The target is a replication protein from Pseudomonadota, or possibly one domain of it. Its binding site is largely helical, with strands and loops at the edges, and mixes nonpolar patches with charged side chains.

Target sequence: MRQSGAAWVNIQSGYLDEGNGPILQPIPYGVMPRLALAWVSTIAVRNKEREIRIGDSAAEFLRLMGMGYDGRRYSTLRKQMHALAACRLQLGFKGRTYNGQPIEQFDAWIANRNSKQRLLWPGTMVLSEGYFNSLIDSAVPLDNRALIALKGSALALDIYAWLAHRLHRIEGRGTKLYWKPLREQFAQEYTGKDPDKDFKKKFVPALRKELAVYPQAKVSQIRGGFLLVGSPPPIPYKGGPLK

The starting binder is a 64-residue miniprotein with two helices: DDDEAILYALYFFLRRLLKAWRLLAARNGGDDDDAEEEARELYRLFTKMMDRFFEEERERRRRR

All structures and outcomes here are computed by structure prediction, not measured. Each design mutates the template, meaning the best binder so far, and is compared with it.

## Design 1

Binder L45 rests on target L35 and M67, M50 touches T42, and E56 pairs with R46. What follows from L to Q at position 45, M to T at 50 and E to Q at 56?

Prediction: Binding is much weaker, and no reliable complex emerges. Losing nonpolar contact, charge or both could be responsible.

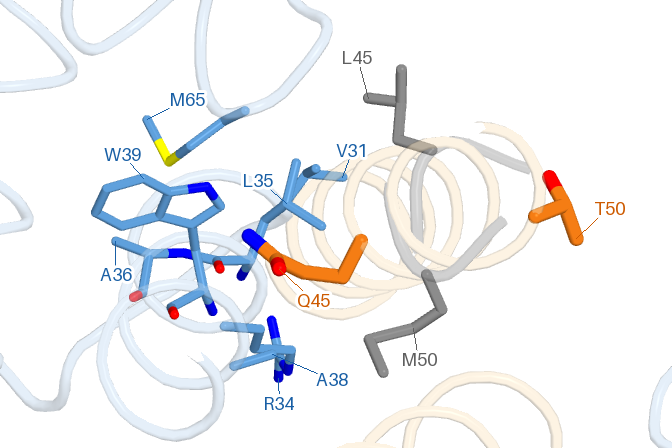
Positions 45 and 50 mutated on the template's pose near target L35, A38 and W39, with old side chains gray, new ones orange and target residues blue. Each close-up shows one of several predicted models, with close polar atoms joined by dashes; the discussion ignores those that don't recur across predictions.

## Design 2

Binder R15 forms a salt bridge with target D158. How does R to W at position 15 fare?

Prediction: It underperforms badly in silico, with no dependable pose. Tryptophan is bulky and cannot replace the charge pairing, which may explain the drop.

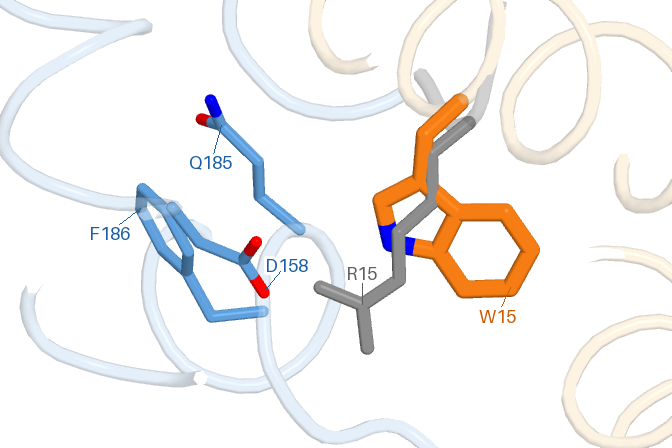
R to W at position 15, with target D158, Q185 and F186.

## Design 3

Binder F13 lies against target F93, L135 and S138, while R22 grazes R34. What about F to L at position 13 with R to E at 22?

Prediction: The pair binds far worse, and its placement is uncertain. Position 13 may need a ring, but the charge reversal could also be responsible.

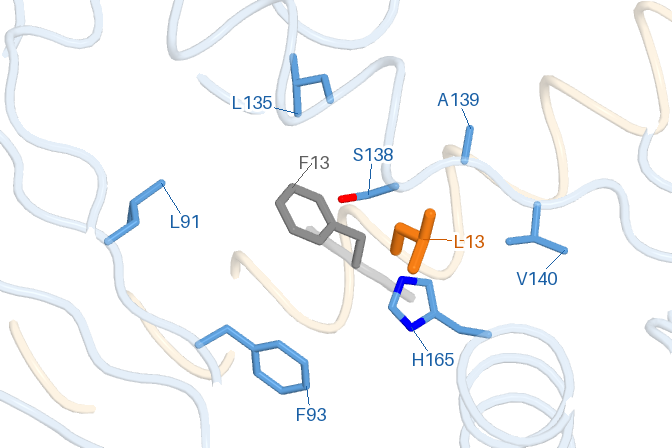
F to L at position 13, with target F93, L135 and S138.

## Design 4

Binder L10 meets target T42 and V45, and F12 covers L157, D158 and A161. What do L to F at position 10 and F to I at 12 do?

Prediction: They sharply diminish binding, leaving no credible pose. Both positions stay nonpolar, so shape may matter at one or both.

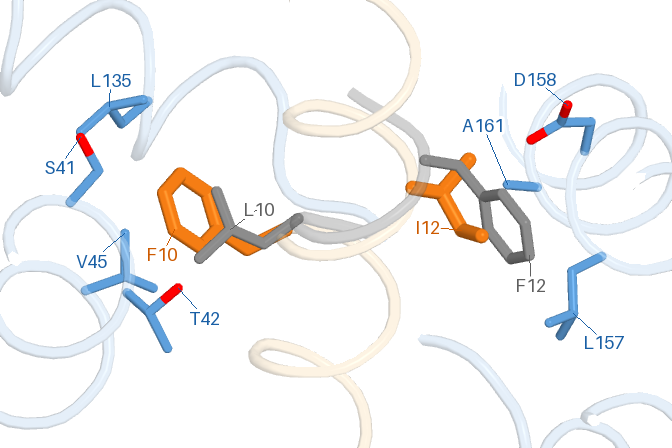
Mutations at 10 and 12, with target T42, V45, L157 and A161.

## Design 5

Binder F13 touches target F93, R16 leans on W162, and L45 meets L35. Where do F to S at position 13, R to H at 16 and L to Y at 45 lead?

Prediction: Binding falls steeply and the complex is unresolved. Shortening two side chains while enlarging another leaves the cause ambiguous.

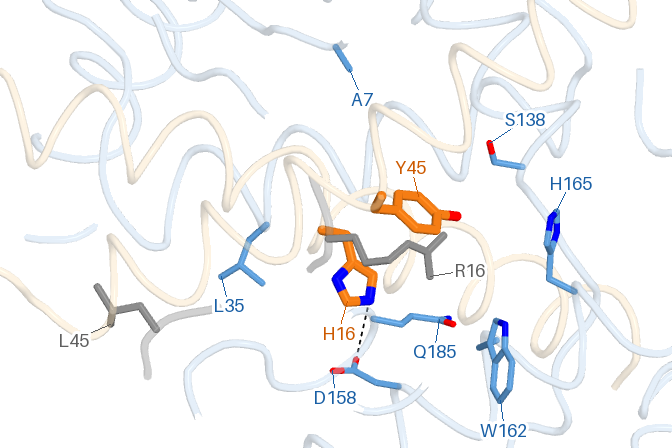
Mutations at 16 and 45, with target L35, D158 and W162.

## Design 6

Binder F12 contacts target L157, R16 contacts W162, and L17 contacts L91. What results from F to M at position 12, R to T at 16 and L to M at 17?

Prediction: This design binds much worse, without a trustworthy pose. The lost ring or charge might matter, but neither is isolated.

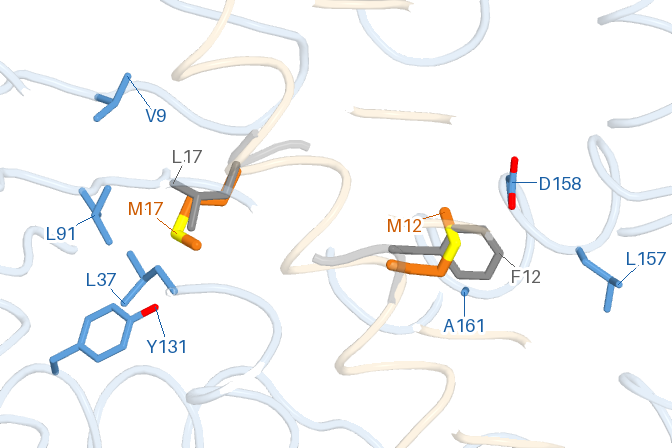
Mutations at 12 and 17, with target L91, L157 and A161.

## Design 7

Binder F13 sits among target F93, L135 and S138. How does F to H at position 13 compare?

Prediction: It outperforms the template in silico and replaces it. H13 keeps F93 and S138 but leaves L135, while binder A20 gains target W8 and A9 loses L142. A ring that can hydrogen-bond plausibly suits a pocket with both aromatic and hydroxyl groups.

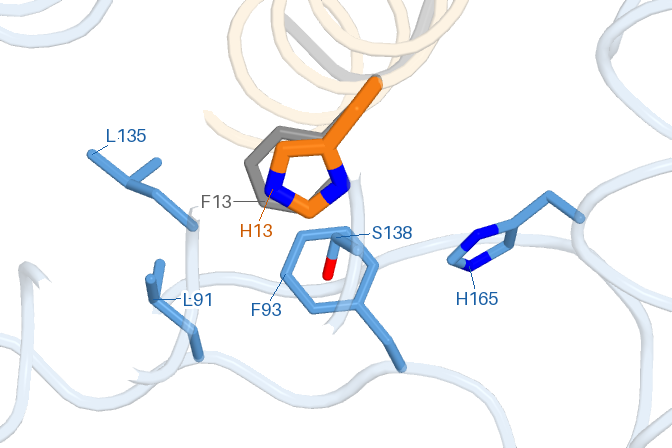
F to H at position 13, with target F93, L135 and S138.

## Design 8

In this template, binder R15 pairs with target E189, and L42 touches V31, R34 and L35. What happens with R to W at position 15 and L to E at 42?

Prediction: Binding is far weaker, with no convincing pose. W15 was damaging alone in design 2, so this says little about E42.

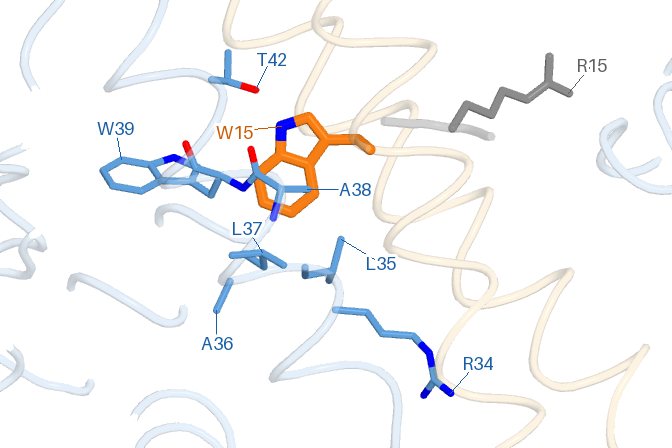
R to W at position 15 on the template's pose, with target R34, L35 and A38.

## Design 9

Binder L14 nestles against target A38 and S41. What is the effect of L to N at position 14?

Prediction: It greatly diminishes binding, and the binder finds no clear placement. A polar amide probably fits this snug spot less well than leucine.

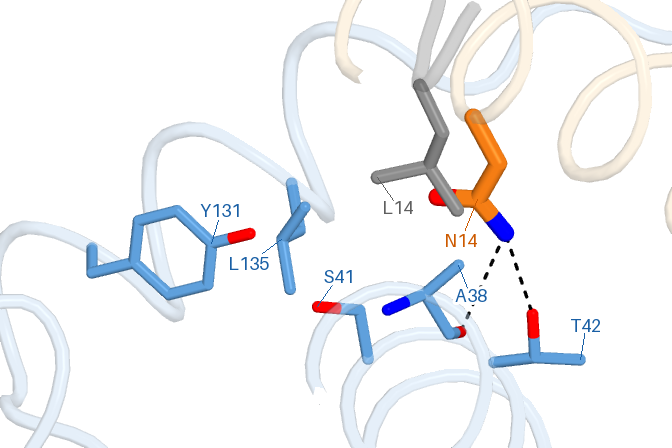
L to N at position 14, with target A38 and S41.

## Design 10

Binder I6 brushes target V45 and A139, A20 touches A7 and W8, and L24 meets V9 and N10. What comes of I to R at position 6, A to L at 20 and L to Q at 24?

Prediction: Together they boost binding and enter the template. R6 settles on A139, L20 adds V9, and Q24 only skims V9 and N10. Binder A9 regains L142. Leucine may cover the target strand better than alanine, though credit cannot be divided.

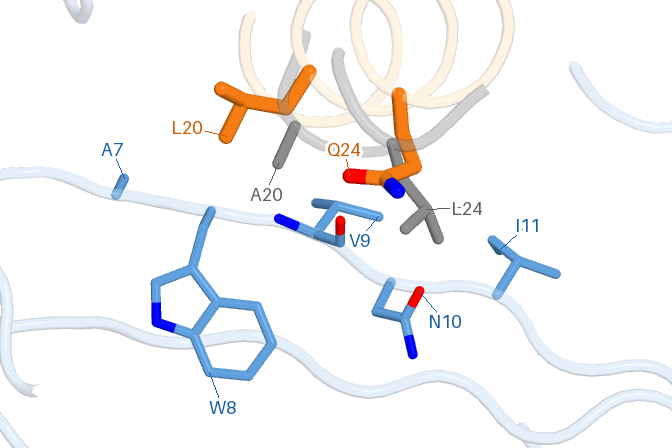
Mutations at 20 and 24, with target A7, W8, V9 and N10.

## Design 11

Binder K19 hardly reaches target F186, and L42 lies on V31, R34 and L35. How do K to R at position 19 and L to E at 42 perform?

Prediction: Binding is stronger, making this the new template. R19 hydrogen-bonds to the backbone of E184 and A187, while E42 gives up L35 and forms a salt bridge with R34. Binder R6 also bonds to the A139 backbone. These polar links may outweigh some lost packing elsewhere.

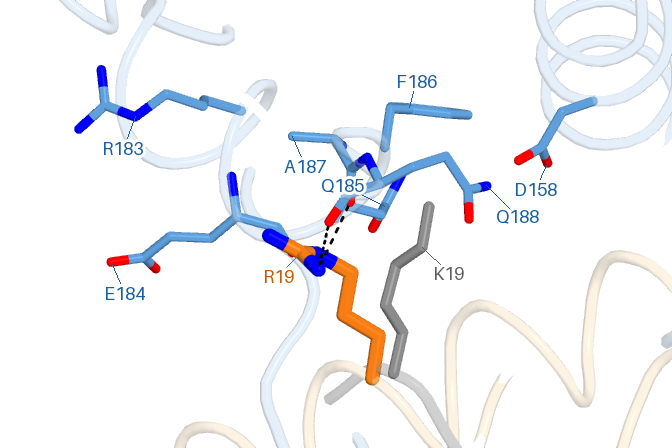
K to R at position 19, with target E184, F186 and A187.

## Design 12

Binder L14 touches target A38 and S41, R15 engages D158 and Q188, and R19 holds the E184 and A187 backbone. What about L to Q at position 14, R to M at 15 and R to Q at 19?

Prediction: The trio underperforms heavily in silico and yields no reliable pose. Polarity at 14 and the removed charges are all plausible causes.

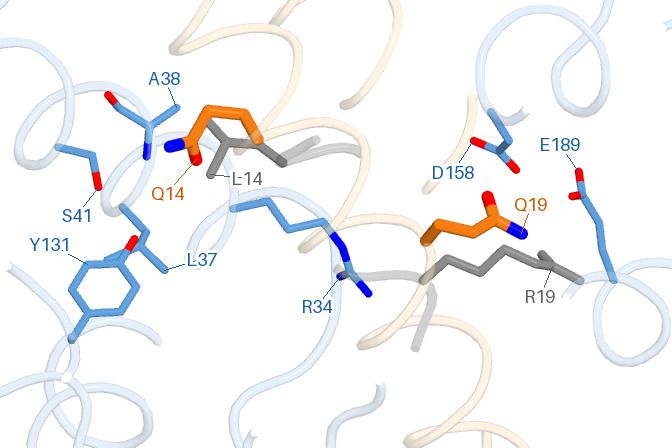
Mutations at 14 and 19, with target A38, S41 and D158.

## Design 13

Binder R19 bonds to the backbone of target E184 and A187. What does R to K at position 19 change?

Prediction: Binding is much weaker. K19 shifts to the F186 backbone and Q188, and binder R16 loses contacts with D158, Q185 and F186. With E42 present, charge alone seems insufficient: arginine's branched tip can probably bridge backbone oxygens that lysine cannot.

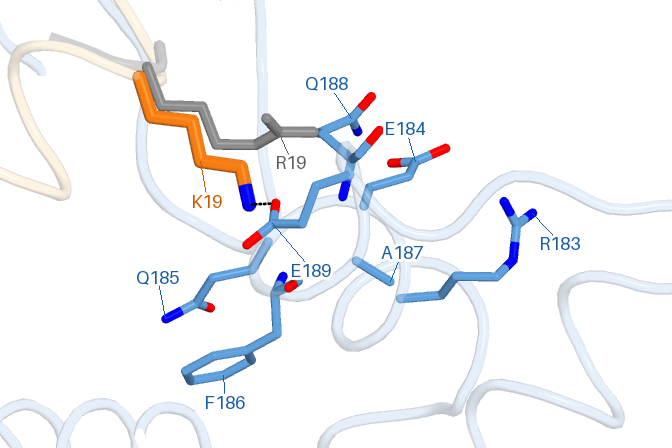
R to K at position 19, with target E184, F186, A187 and Q188.

## Design 14

Binder R22 lies alongside target R34. How does R to Y at position 22 turn out?

Prediction: It binds far worse, with no settled pose. The single original contact does not explain so large an effect.

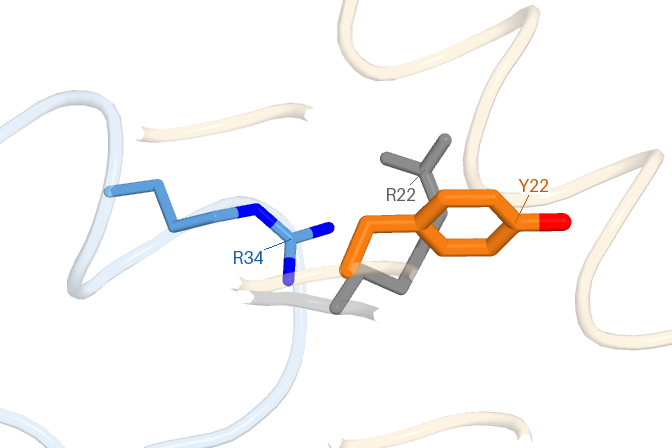
R to Y at position 22, with target R34.

## Design 15

Binder Y43 only grazes target Q188. What follows from Y to R at position 43?

Prediction: Binding is about the same, and the template stays. R43 merely brushes E189, suggesting a peripheral position.

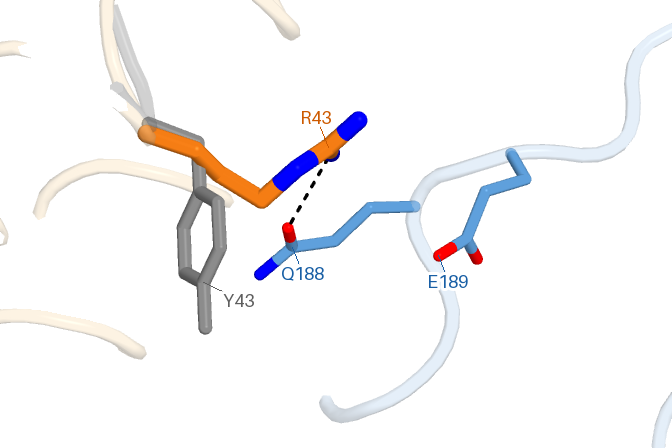
Y to R at position 43, with target Q188 and E189.

## Design 16

Binder R15 engages target D158 and Q188, L18 rests on R34 and A38, and Y43 skims Q188. What do R to Q at position 15, L to Y at 18 and Y to F at 43 bring?

Prediction: They diminish binding severely, leaving the pose undetermined. The lost salt bridge or crowding at 18 are likelier causes than peripheral position 43.

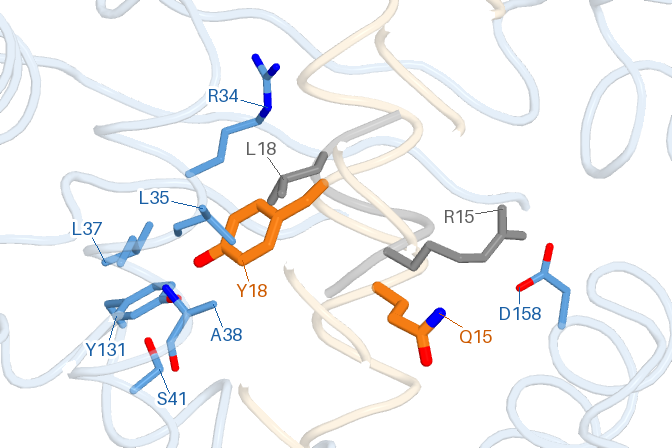
Mutations at 15 and 18, with target R34, A38 and D158.

## Design 17

Binder L45 sits on target L35. What is the result of L to K at position 45?

Prediction: It strongly underperforms in silico. K45 still touches L35, while binder L18 loses A38 and Y8 gains L147. This nonpolar patch probably prefers a compact hydrocarbon, consistent with the losses in designs carrying Q45 or Y45.

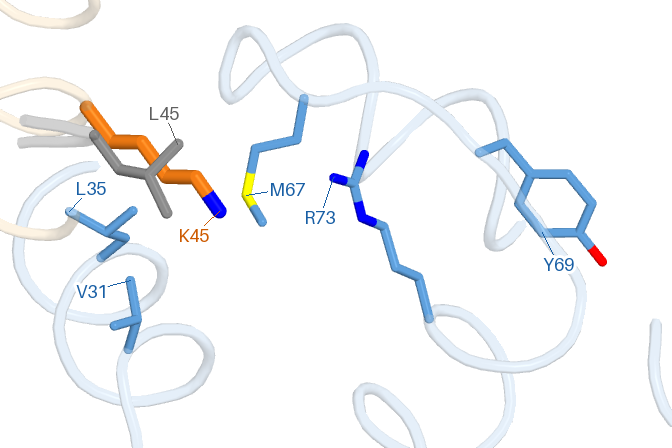
L to K at position 45, with target V31, L35 and M67.

## What the predictions favor

Design 11 is the best overall, carrying R6, H13, R19, L20, Q24 and E42. It has a confidently modelled interface and is predicted to bind far better than the start.

Final sequence: DDDEARLYALYFHLRRLLRLWRLQAARNGGDDDDAEEEAREEYRLFTKMMDRFFEEERERRRRR

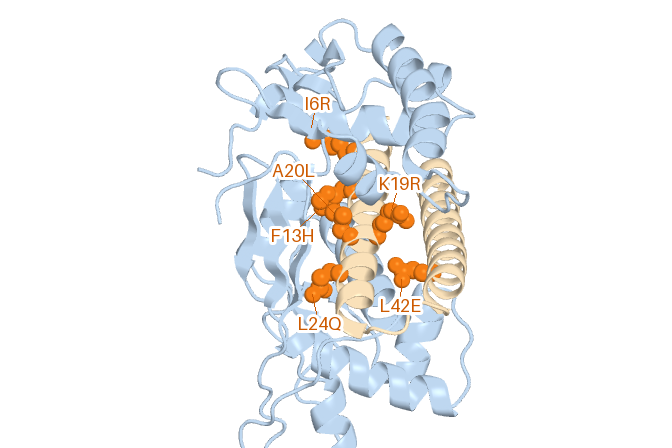
The final complex, with the target pale blue, the binder pale orange and mutated side chains as orange spheres.

The predictions favor leucine at binder positions 14 and 45, against target A38 and L35, and histidine at 13, which hydrogen-bonds to S138 in the final model. They favor arginine at 15 for D158, at 19 for the E184 and A187 backbone, and, less explicably, at 22.

Evidence from combined mutations more tentatively supports nonpolar L10, F12, L17, L18 and L20, with R16 near target D158 and E42 paired with R34. Position 43 tolerates tyrosine or arginine. The changes to avoid are polar side chains at 14 or 45, bulky aromatics at 15 or 22, and lysine at 19 alongside E42.